Mutating a minibinder against a bacterial nucleotidyltransferase substrate binding protein-like protein

Target sequence: MPERDEANLLALLDAARRIRRYVSEVSSADEFGSNELVFDATLMNLVVVGEMVSRLTPELRTQHPEIDWQRVKDMRNLIAHDYLGIDAEEVWQICQSDVPLLEAQLEAILRQVQAHKQ

Starting binder: SPSIIEIYKKFFLIFLQRNSSAISPSSSSSASEKEIDIVLSYLEALRKPLRAELDDDDDDEYSEEDREMGRELEAEISALIEEIRKAKEAMA

Predicted structure:
């Protein structure tokens, strides 16, 4: 397992944790959408997540089909191309369900990578 | 299609425009300490992957134009972080 995969997994985990921290400042989709600072910070980190996924080796991604890697990249592409048209309700739902799940999945993968090293 | 550096620059410019009251120390709007901390966290989170891109010389997608844009963007972000930190300290 390349050392770059471990570093990129740590960067992915950091981005997911930042998103969760930002959205904890608001308590509803409406509040999320009206708080431009929280909203913008969240969108940027979703793009970081998608970018870091592209830096993981194909071997690692193939070993972990529980993560829908293409869906993560598709979200990054949508935000990158249509930032001002992004639906805050949809992003809020992603942050409430997909991001905590992704965080847990990344933690498990990182544990496997670290355990394989002995 | 835009490079990842062009995308980061677009995000930075939108962020500056929409959050100017939380960013500018000369603004008549008073930002809370929590808002200032989110701004600093955002700028740090943007700067980190940008620096990694600039340090990775084996990426064939790097044009000299993109590399120069990235260096200028990193410098602008770093200067803004420093300015905001100084303004935050002056308010304490």
């Amino acid at each position: 397992m390349p050392e770059r995969d471990e570093a990129n997994l740590l960067a992915l985990l950091d981005a997911a944790r930042r998103i969760r921290r930002y959205v904890s400042e608001v308590s509803s989709a409406d509040e999320f959408g009206s708080n431009e600072l929280v909203f913008d910070a969240t969108l940027m980190n979703l793009v970081v997540v998608g970018e870091m996924v592209s830096r993981l080796t194909p071997e690692l991604r193939t070993q972990h089909p529980e993560i829908d890697w293409q869906r993560v990249k598709d979200m990054r592409n949508l935000i990158a191309h249509d930032y001002l048209g992004i639906d805050a309700e949809e992003v809020w739902q992603i942050c409430q369900s997909d991001v905590p799940l992704l965080e847990a999945q990344l933690e498990a993968i990182l544990r496997q990578v670290q355990a394989h090293k002995q | 299609s835009p490079s990842i550096i062009e995308i980061y620059k677009k995000f930075f410019l939108i962020f500056l425009q929409r959050n100017s009251s939380a960013i500018s120390p000369s603004s008549s709007s008073s930002a809370s300490e929590k808002e200032i901390d989110i701004v600093l966290s955002y700028l740090e989170a943007l700067r980190k992957p940008l620096r990694a891109e600039l340090d990775d010389d084996d990426d064939d997608e790097y044009s000299e134009e993109d590399r120069e844009m990235g260096r200028e963007l990193e410098a602008e972000i770093s200067a803004l972080i420093e300015e905001i930190r100084k303004a935050k300290e002056a308010m304490a």

The site lay on the target's helices, where the nonpolar L37, M44, V47 and A80 and the aromatic Y22 and Y83 were bordered by charged residues, including R18, E25, E36, D40 and E51. The binder met it mainly with helices 1 and 3. All structures and binding effects described here were predicted by computation, and none was measured. Each trial was compared with the reference, the best design up to that point, beginning with the starting binder. Mutations always refer to the binder.

Trial 1. N19D with E53Q was predicted to bind much more weakly. N19, on helix 1, had hydrogen-bonded to target D40 and the backbone of L37, while E53, on helix 3, had formed a salt bridge with target R55. The variant had no reliable bound structure. An aspartate facing D40 may have been repelled, though the R55 salt bridge was also forfeited.

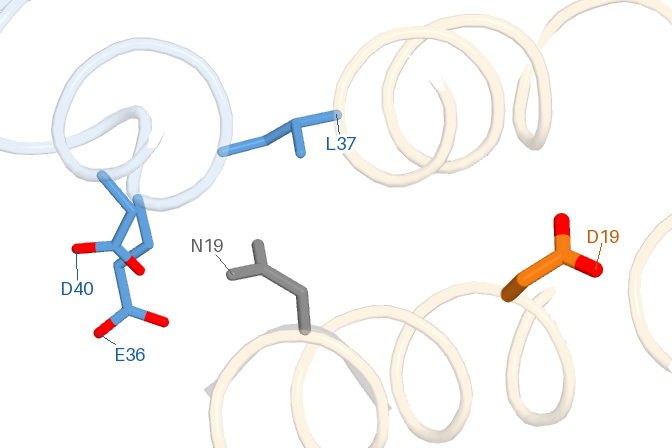
N19D (old side chain gray, new orange) near target E36, L37 and D40 (blue), with the variant laid onto the earlier pose. Here and below, any dashes link polar atoms that lie close in one sampled model; the description keeps to bonds found in a majority of the models.

Trial 2. F11L with I38E reduced predicted binding. On helix 1, L11 kept the phenylalanine's packing against target M44, V47 and Y83 but lost I79 and A80. On helix 3, E38 gave up the isoleucine's contact with target Y22 and put a negative charge near target E25, a plausible liability. Binder N19 also lost its hydrogen bonds.

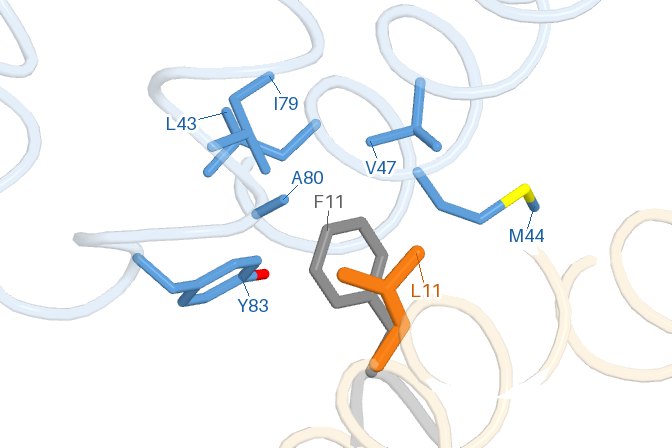
F11L beside target M44, V47, I79, A80 and Y83.

Trial 3. F11Y with A45L made a far poorer predicted binder. F11 had occupied the largely nonpolar patch around target M44, and A45, on helix 3, had rested against target R18. Both mutations added bulk, so crowding was a possible cause, but no trustworthy complex emerged to show where.

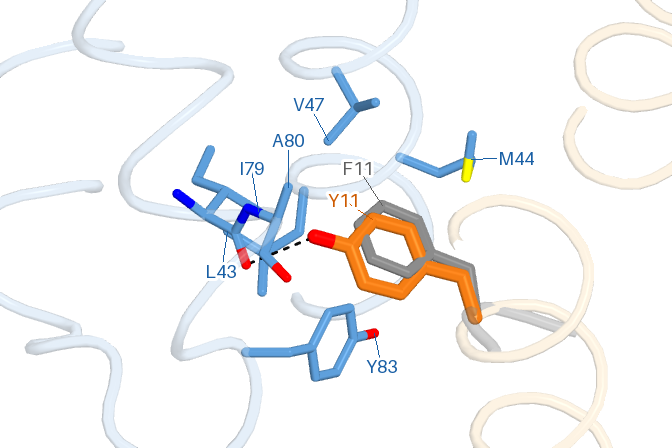
F11Y among target M44, V47, I79, A80 and Y83.

Trial 4. With I7L and N19E, predicted binding was greatly reduced. I7, on helix 1, had packed against target A80, and the variant could not be placed with confidence. As in trial 1, an acid had replaced a hydrogen-bond partner of target D40, which suggested charge repulsion without clearing I7L.

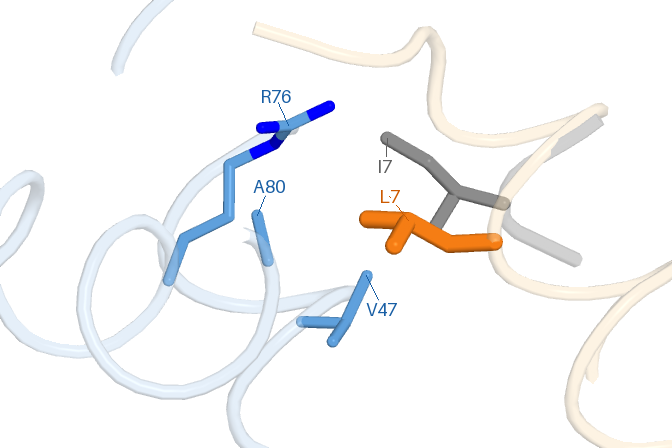
I7L near target V47, R76 and A80.

Trial 5. The N19G and I38V variant was predicted to bind far more weakly. Glycine removed the side chain that had engaged target L37 and D40, and it tends to destabilize helices. Valine shortened the residue lying against target Y22 and L37. Either change could have explained the lack of a dependable pose.

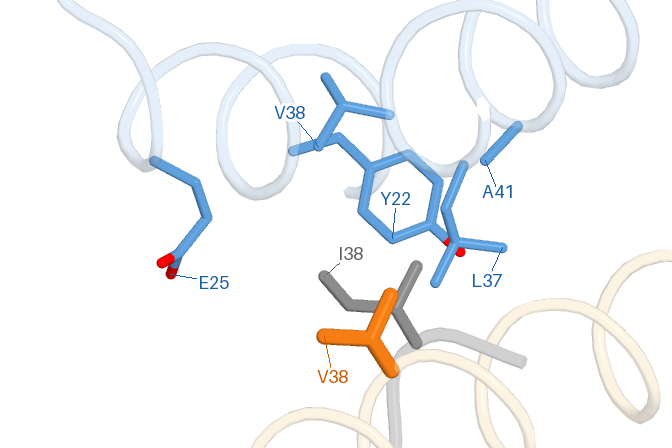
I38V beside target Y22, L37 and V38.

Trial 6. I14G with I38L sharply reduced predicted binding. I14, on helix 1, had covered target Y83 and L84, which glycine has no side chain to do. Leucine preserved the size and nonpolar character of position 38, making I14G the likelier cause, although the binding mode was too uncertain to inspect.

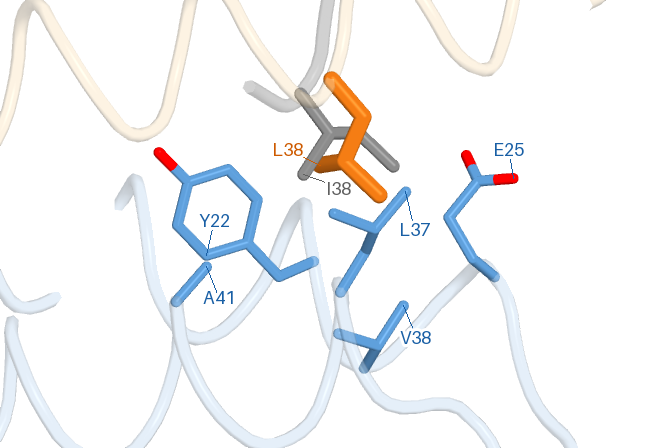
I38L near target Y22, L37 and V38.

Trial 7. Y8Q with I14G gave a much poorer predicted binder, again without a credible pose. Y8, on helix 1, had only grazed target E51. The mutation shared with trial 6 was I14G, which strengthened the suspicion that position 14 needed a side chain, either to cover target Y83 and L84 or to support its helix.

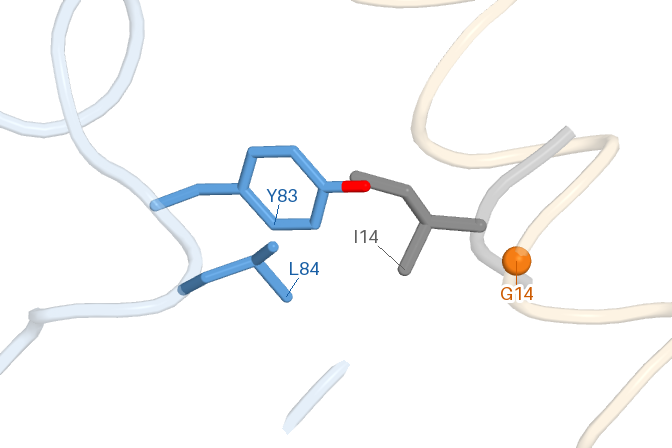
I14G facing target Y83 and L84.

Trial 8. Predicted binding was greatly reduced by S41Y with D58E. S41, on helix 3, had hydrogen-bonded to target R18 and Y22. The tyrosine packed against both but made none of those bonds, and binder A45 lost touch with target R18. Loop position 58 had no stable target contact before or after, pointing to the swap of a small hydrogen-bonding residue for a large ring as the probable cause.

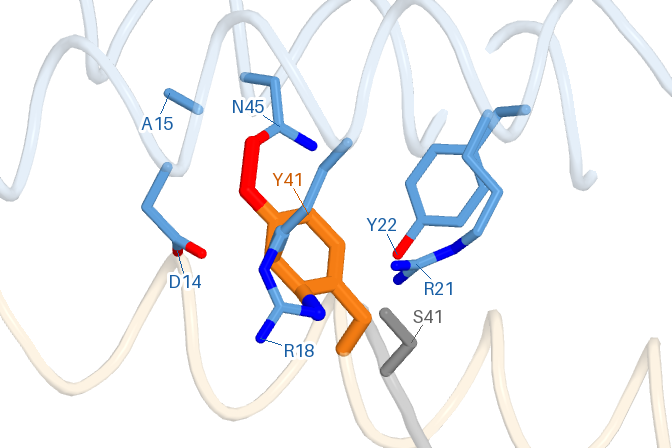
S41Y beside target R18, Y22 and N45.

Trial 9. N19H with Y42W was predicted to bind more weakly. H19 kept a hydrogen bond to target D40 and packed against E36, L37 and D40, but dropped the bond to the L37 backbone. On helix 3, W42 met target A41 and M44 as the tyrosine had. The backbone hydrogen bond between binder S41 and target R18 disappeared, possibly because the larger ring nudged the helix.

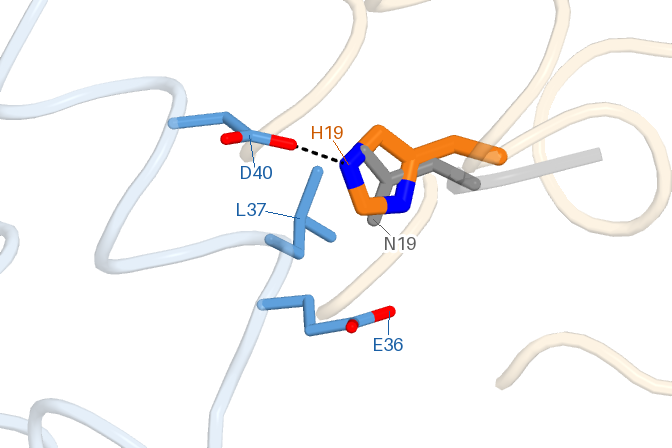
N19H near target E36, L37 and D40.

Trial 10. K10M, F11L and I14G together made a far poorer predicted binder. K10 had only brushed target A80, H81 and Y83, but the other mutations trimmed helix 1 residues that had both packed on Y83. No convincing complex was obtained, as with every variant containing I14G.

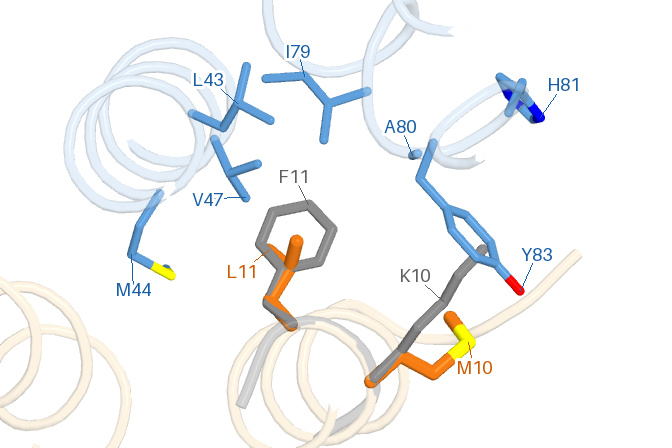
F11L and K10M near target M44, A80, H81 and Y83.

Trial 11. The combination of S41T, L46A and E53R was predicted to bind much more weakly. Along helix 3, it added a methyl group beside target R18 and Y22, cut back the leucine touching target M44, and reversed the charge paired with target R55. With no reliable pose, these effects could not be separated.

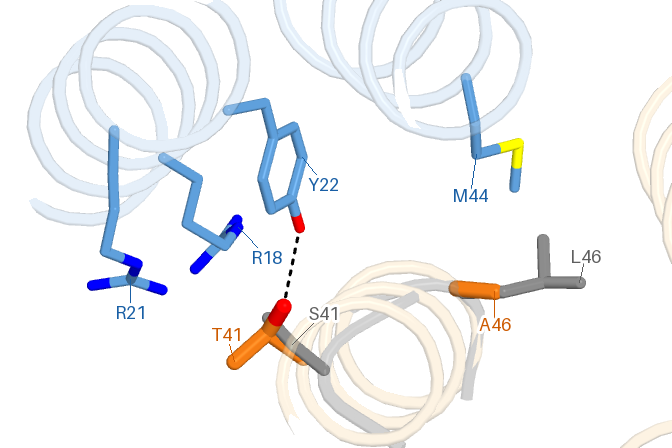
S41T and L46A near target R18, Y22 and M44.

Trial 12. F11Q with I38L improved predicted binding. L38 retained target Y22 and L37 and additionally reached V38, so leucine's branching may have suited this nonpolar patch better. Q11 packed only on target V47 and Y83, giving up M44, I79 and A80. The contacts offered no clear benefit from glutamine, but the phenyl ring was evidently dispensable. Both mutations were carried into the new reference.

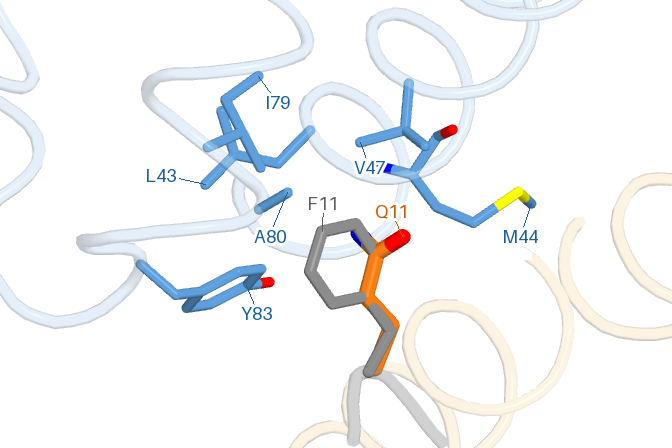
F11Q among target M44, V47, I79, A80 and Y83.

Trial 13. With A22V and L38R, predicted binding was severely reduced and the pose became uncertain. A22, on helix 1, had made only slight contact with target L37. Arginine placed a long, charged side chain where leucine had fitted against target Y22, L37 and V38. That seemed a poor match, though the bulkier valine may also have interfered.

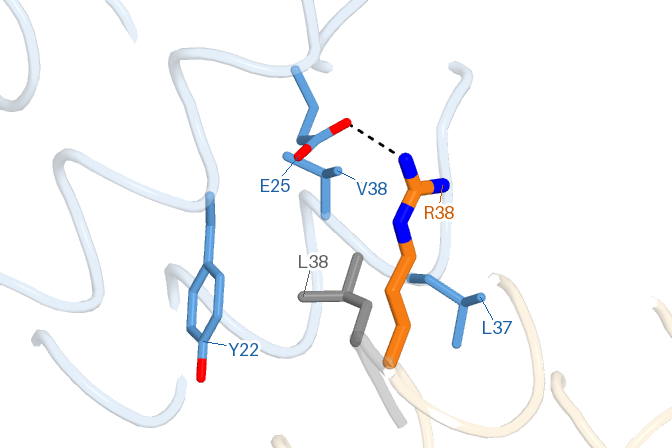
L38R near target Y22, E25, L37 and V38.

Trial 14. R18M with L38V was a much poorer predicted binder. The binder's R18, on helix 1, had packed on target E36 and D40 and formed a salt bridge with D40, which neutral methionine cannot do. Valine shortened the reach of position 38. As in trial 5, the other V38 variant, no dependable complex resulted.

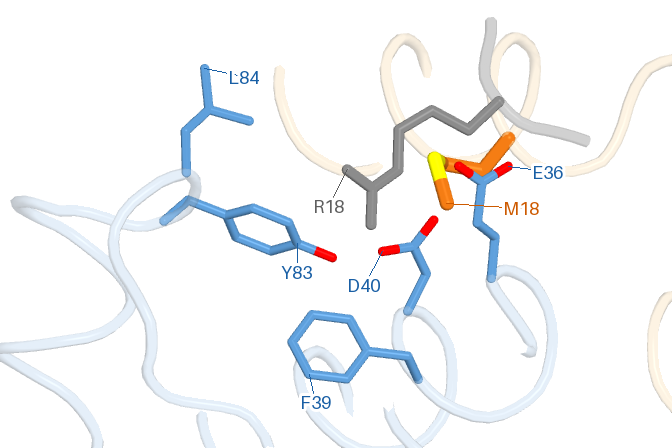
R18M near target E36, D40 and Y83, with the variant laid onto the earlier pose.

Trial 15. I4Y with K10Y was predicted to bind far more weakly. At the start of helix 1, Y4 traded the isoleucine's contact with target E51 for hydrogen bonds to R76, N77 and H81, while Y10 reached target L84. Meanwhile binder Q11, N19 and A45 lost contacts with target V47, the L37 backbone and R18, respectively. The rings may have disturbed the wider fit, but the contacts did not explain so large a drop.

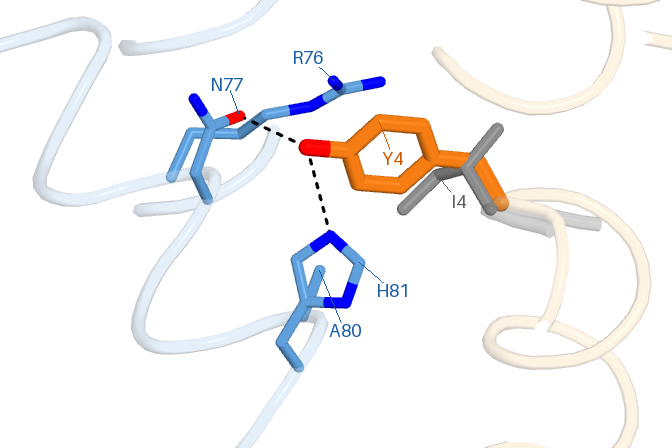
I4Y beside target R76, N77, A80 and H81, with the old binder laid onto the new pose.

Trial 16. N19H with P49A gave a better predicted binder. H19 again lost the bond to the target's L37 backbone, kept one to D40, and packed on E36 and L37. A49 touched the target only lightly where proline had packed on V48, but removing a proline may have regularized helix 3. Binder S41 gained a hydrogen bond to target N45, and binder I4 moved from target E51 to R76. Both mutations entered the reference. Histidine's success in this company cast suspicion on Y42W in trial 9, although the backgrounds differed.

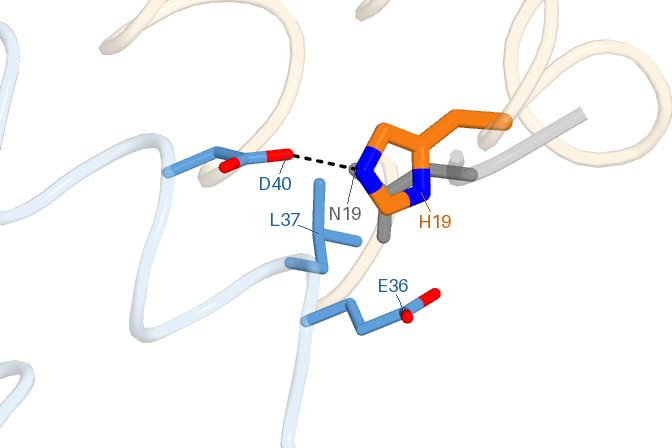
N19H beside target E36, L37 and D40.

Trial 17. I7A, Q11L and D56Q together were predicted to bind more tightly. L11 kept target Y83 and restored packing on M44, a natural partner for leucine. A7 sat against target A80, whereas I7 had by then been touching H81. In the loop, Q56 surrendered the aspartate's salt bridge with target R55. Binder L38 also reached target A41, and binder A49 settled against E51. Closer nonpolar packing may have outweighed the lost charge pair, and all three mutations were kept in the reference.

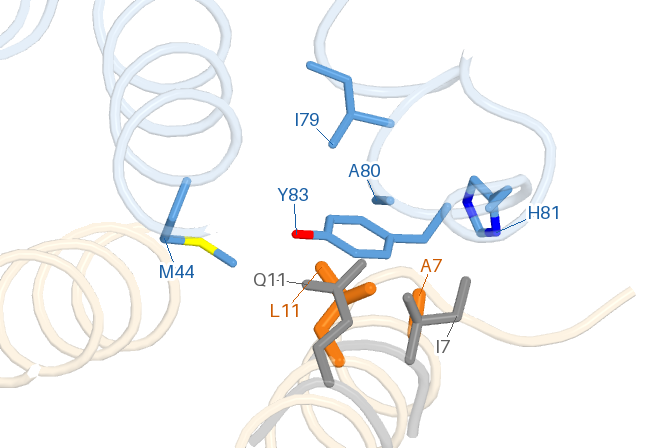
Q11L and I7A near target M44, A80, H81 and Y83.

Trial 18. E35L with Y42H greatly reduced predicted binding. On helix 3, L35 packed on target L37 just as glutamate had. H42 gained a hydrogen bond to the target's D40 backbone but lost the tyrosine's contact with A41. Binder R18 lost a salt bridge to target E36, and binder S41 its bond to N45. The smaller, more polar ring may have filled the site less well, though E35L could have contributed.

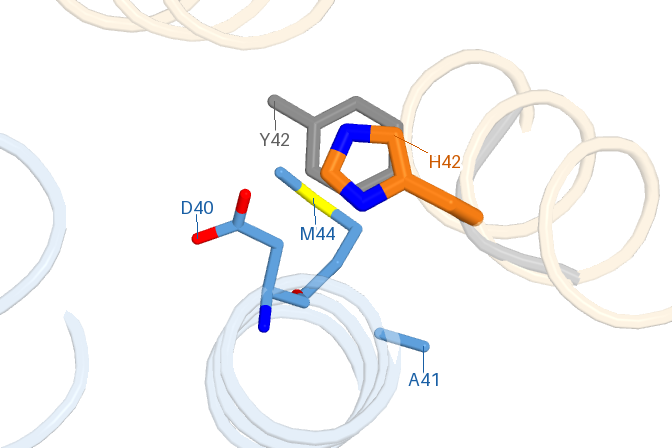
Y42H against target D40, A41 and M44.

Trial 19. A49R with E53S was predicted to bind more weakly. R49 packed on target V48 in place of E51, and S53 lost the salt bridge that glutamate now made with target R76. The binder shifted, and its I4, A7 and Y8 left target R76, A80 and V47, respectively. Added bulk or the missing charge pair could have caused the movement.

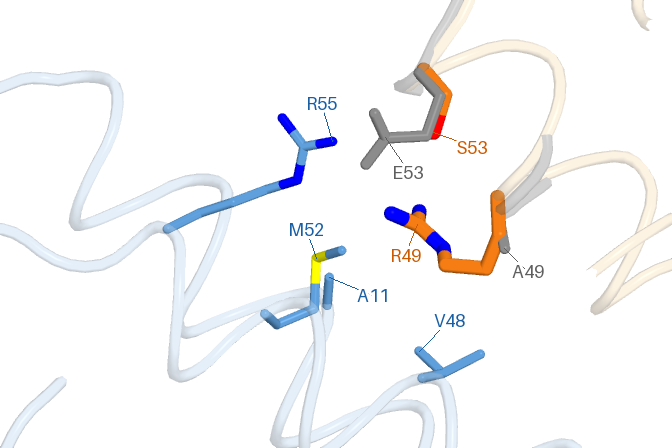
A49R and E53S near target V48, M52 and R55, with the old binder laid onto the new pose.

The best design overall came from trial 17 and carried I7A, F11L, N19H, I38L, P49A and D56Q. It was predicted to bind much more tightly than the starting binder, with a confidently modelled interface.

Final binder: SPSIIEAYKKLFLIFLQRHSSAISPSSSSSASEKEIDLVLSYLEALRKALRAELDQDDDDEYSEEDREMGRELEAEISALIEEIRKAKEAMA

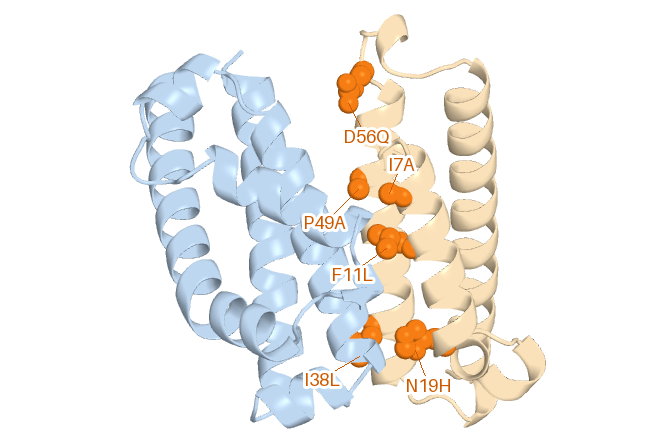
The final complex, with the target pale blue, the binder pale orange and side chains that differ from the start as orange spheres.

Since mutations were always tested in groups, the preferences of single positions remain inferences. The predictions favored a nonpolar core of moderate bulk: binder L38 against target Y22, L37, V38 and A41, L11 against M44 and Y83, and I14 against L84. Binder F15 covered target L37 and D40, and Y42 and L46 met target M44. Position 11 also accepted glutamine, and alanine sufficed at 7 and 49.

Around this core, the predictions favored matched polar partners. Binder R18 paired with target E36 and D40, and histidine or asparagine at 19 hydrogen-bonded to D40. A small serine at 41 bonded to target R18, Y22 and N45. Binder K34, E44 and E53 formed salt bridges with target E25, R18 and R76, respectively.

The changes to avoid, judging from the poorer predicted binders, were acids at 19, glycine at 14 or 19, a charge or valine at 38, larger residues at 41, and replacement of binder R18, Y42 or E53. Extra aromatic contacts at 4 and 10 did not improve predicted binding either.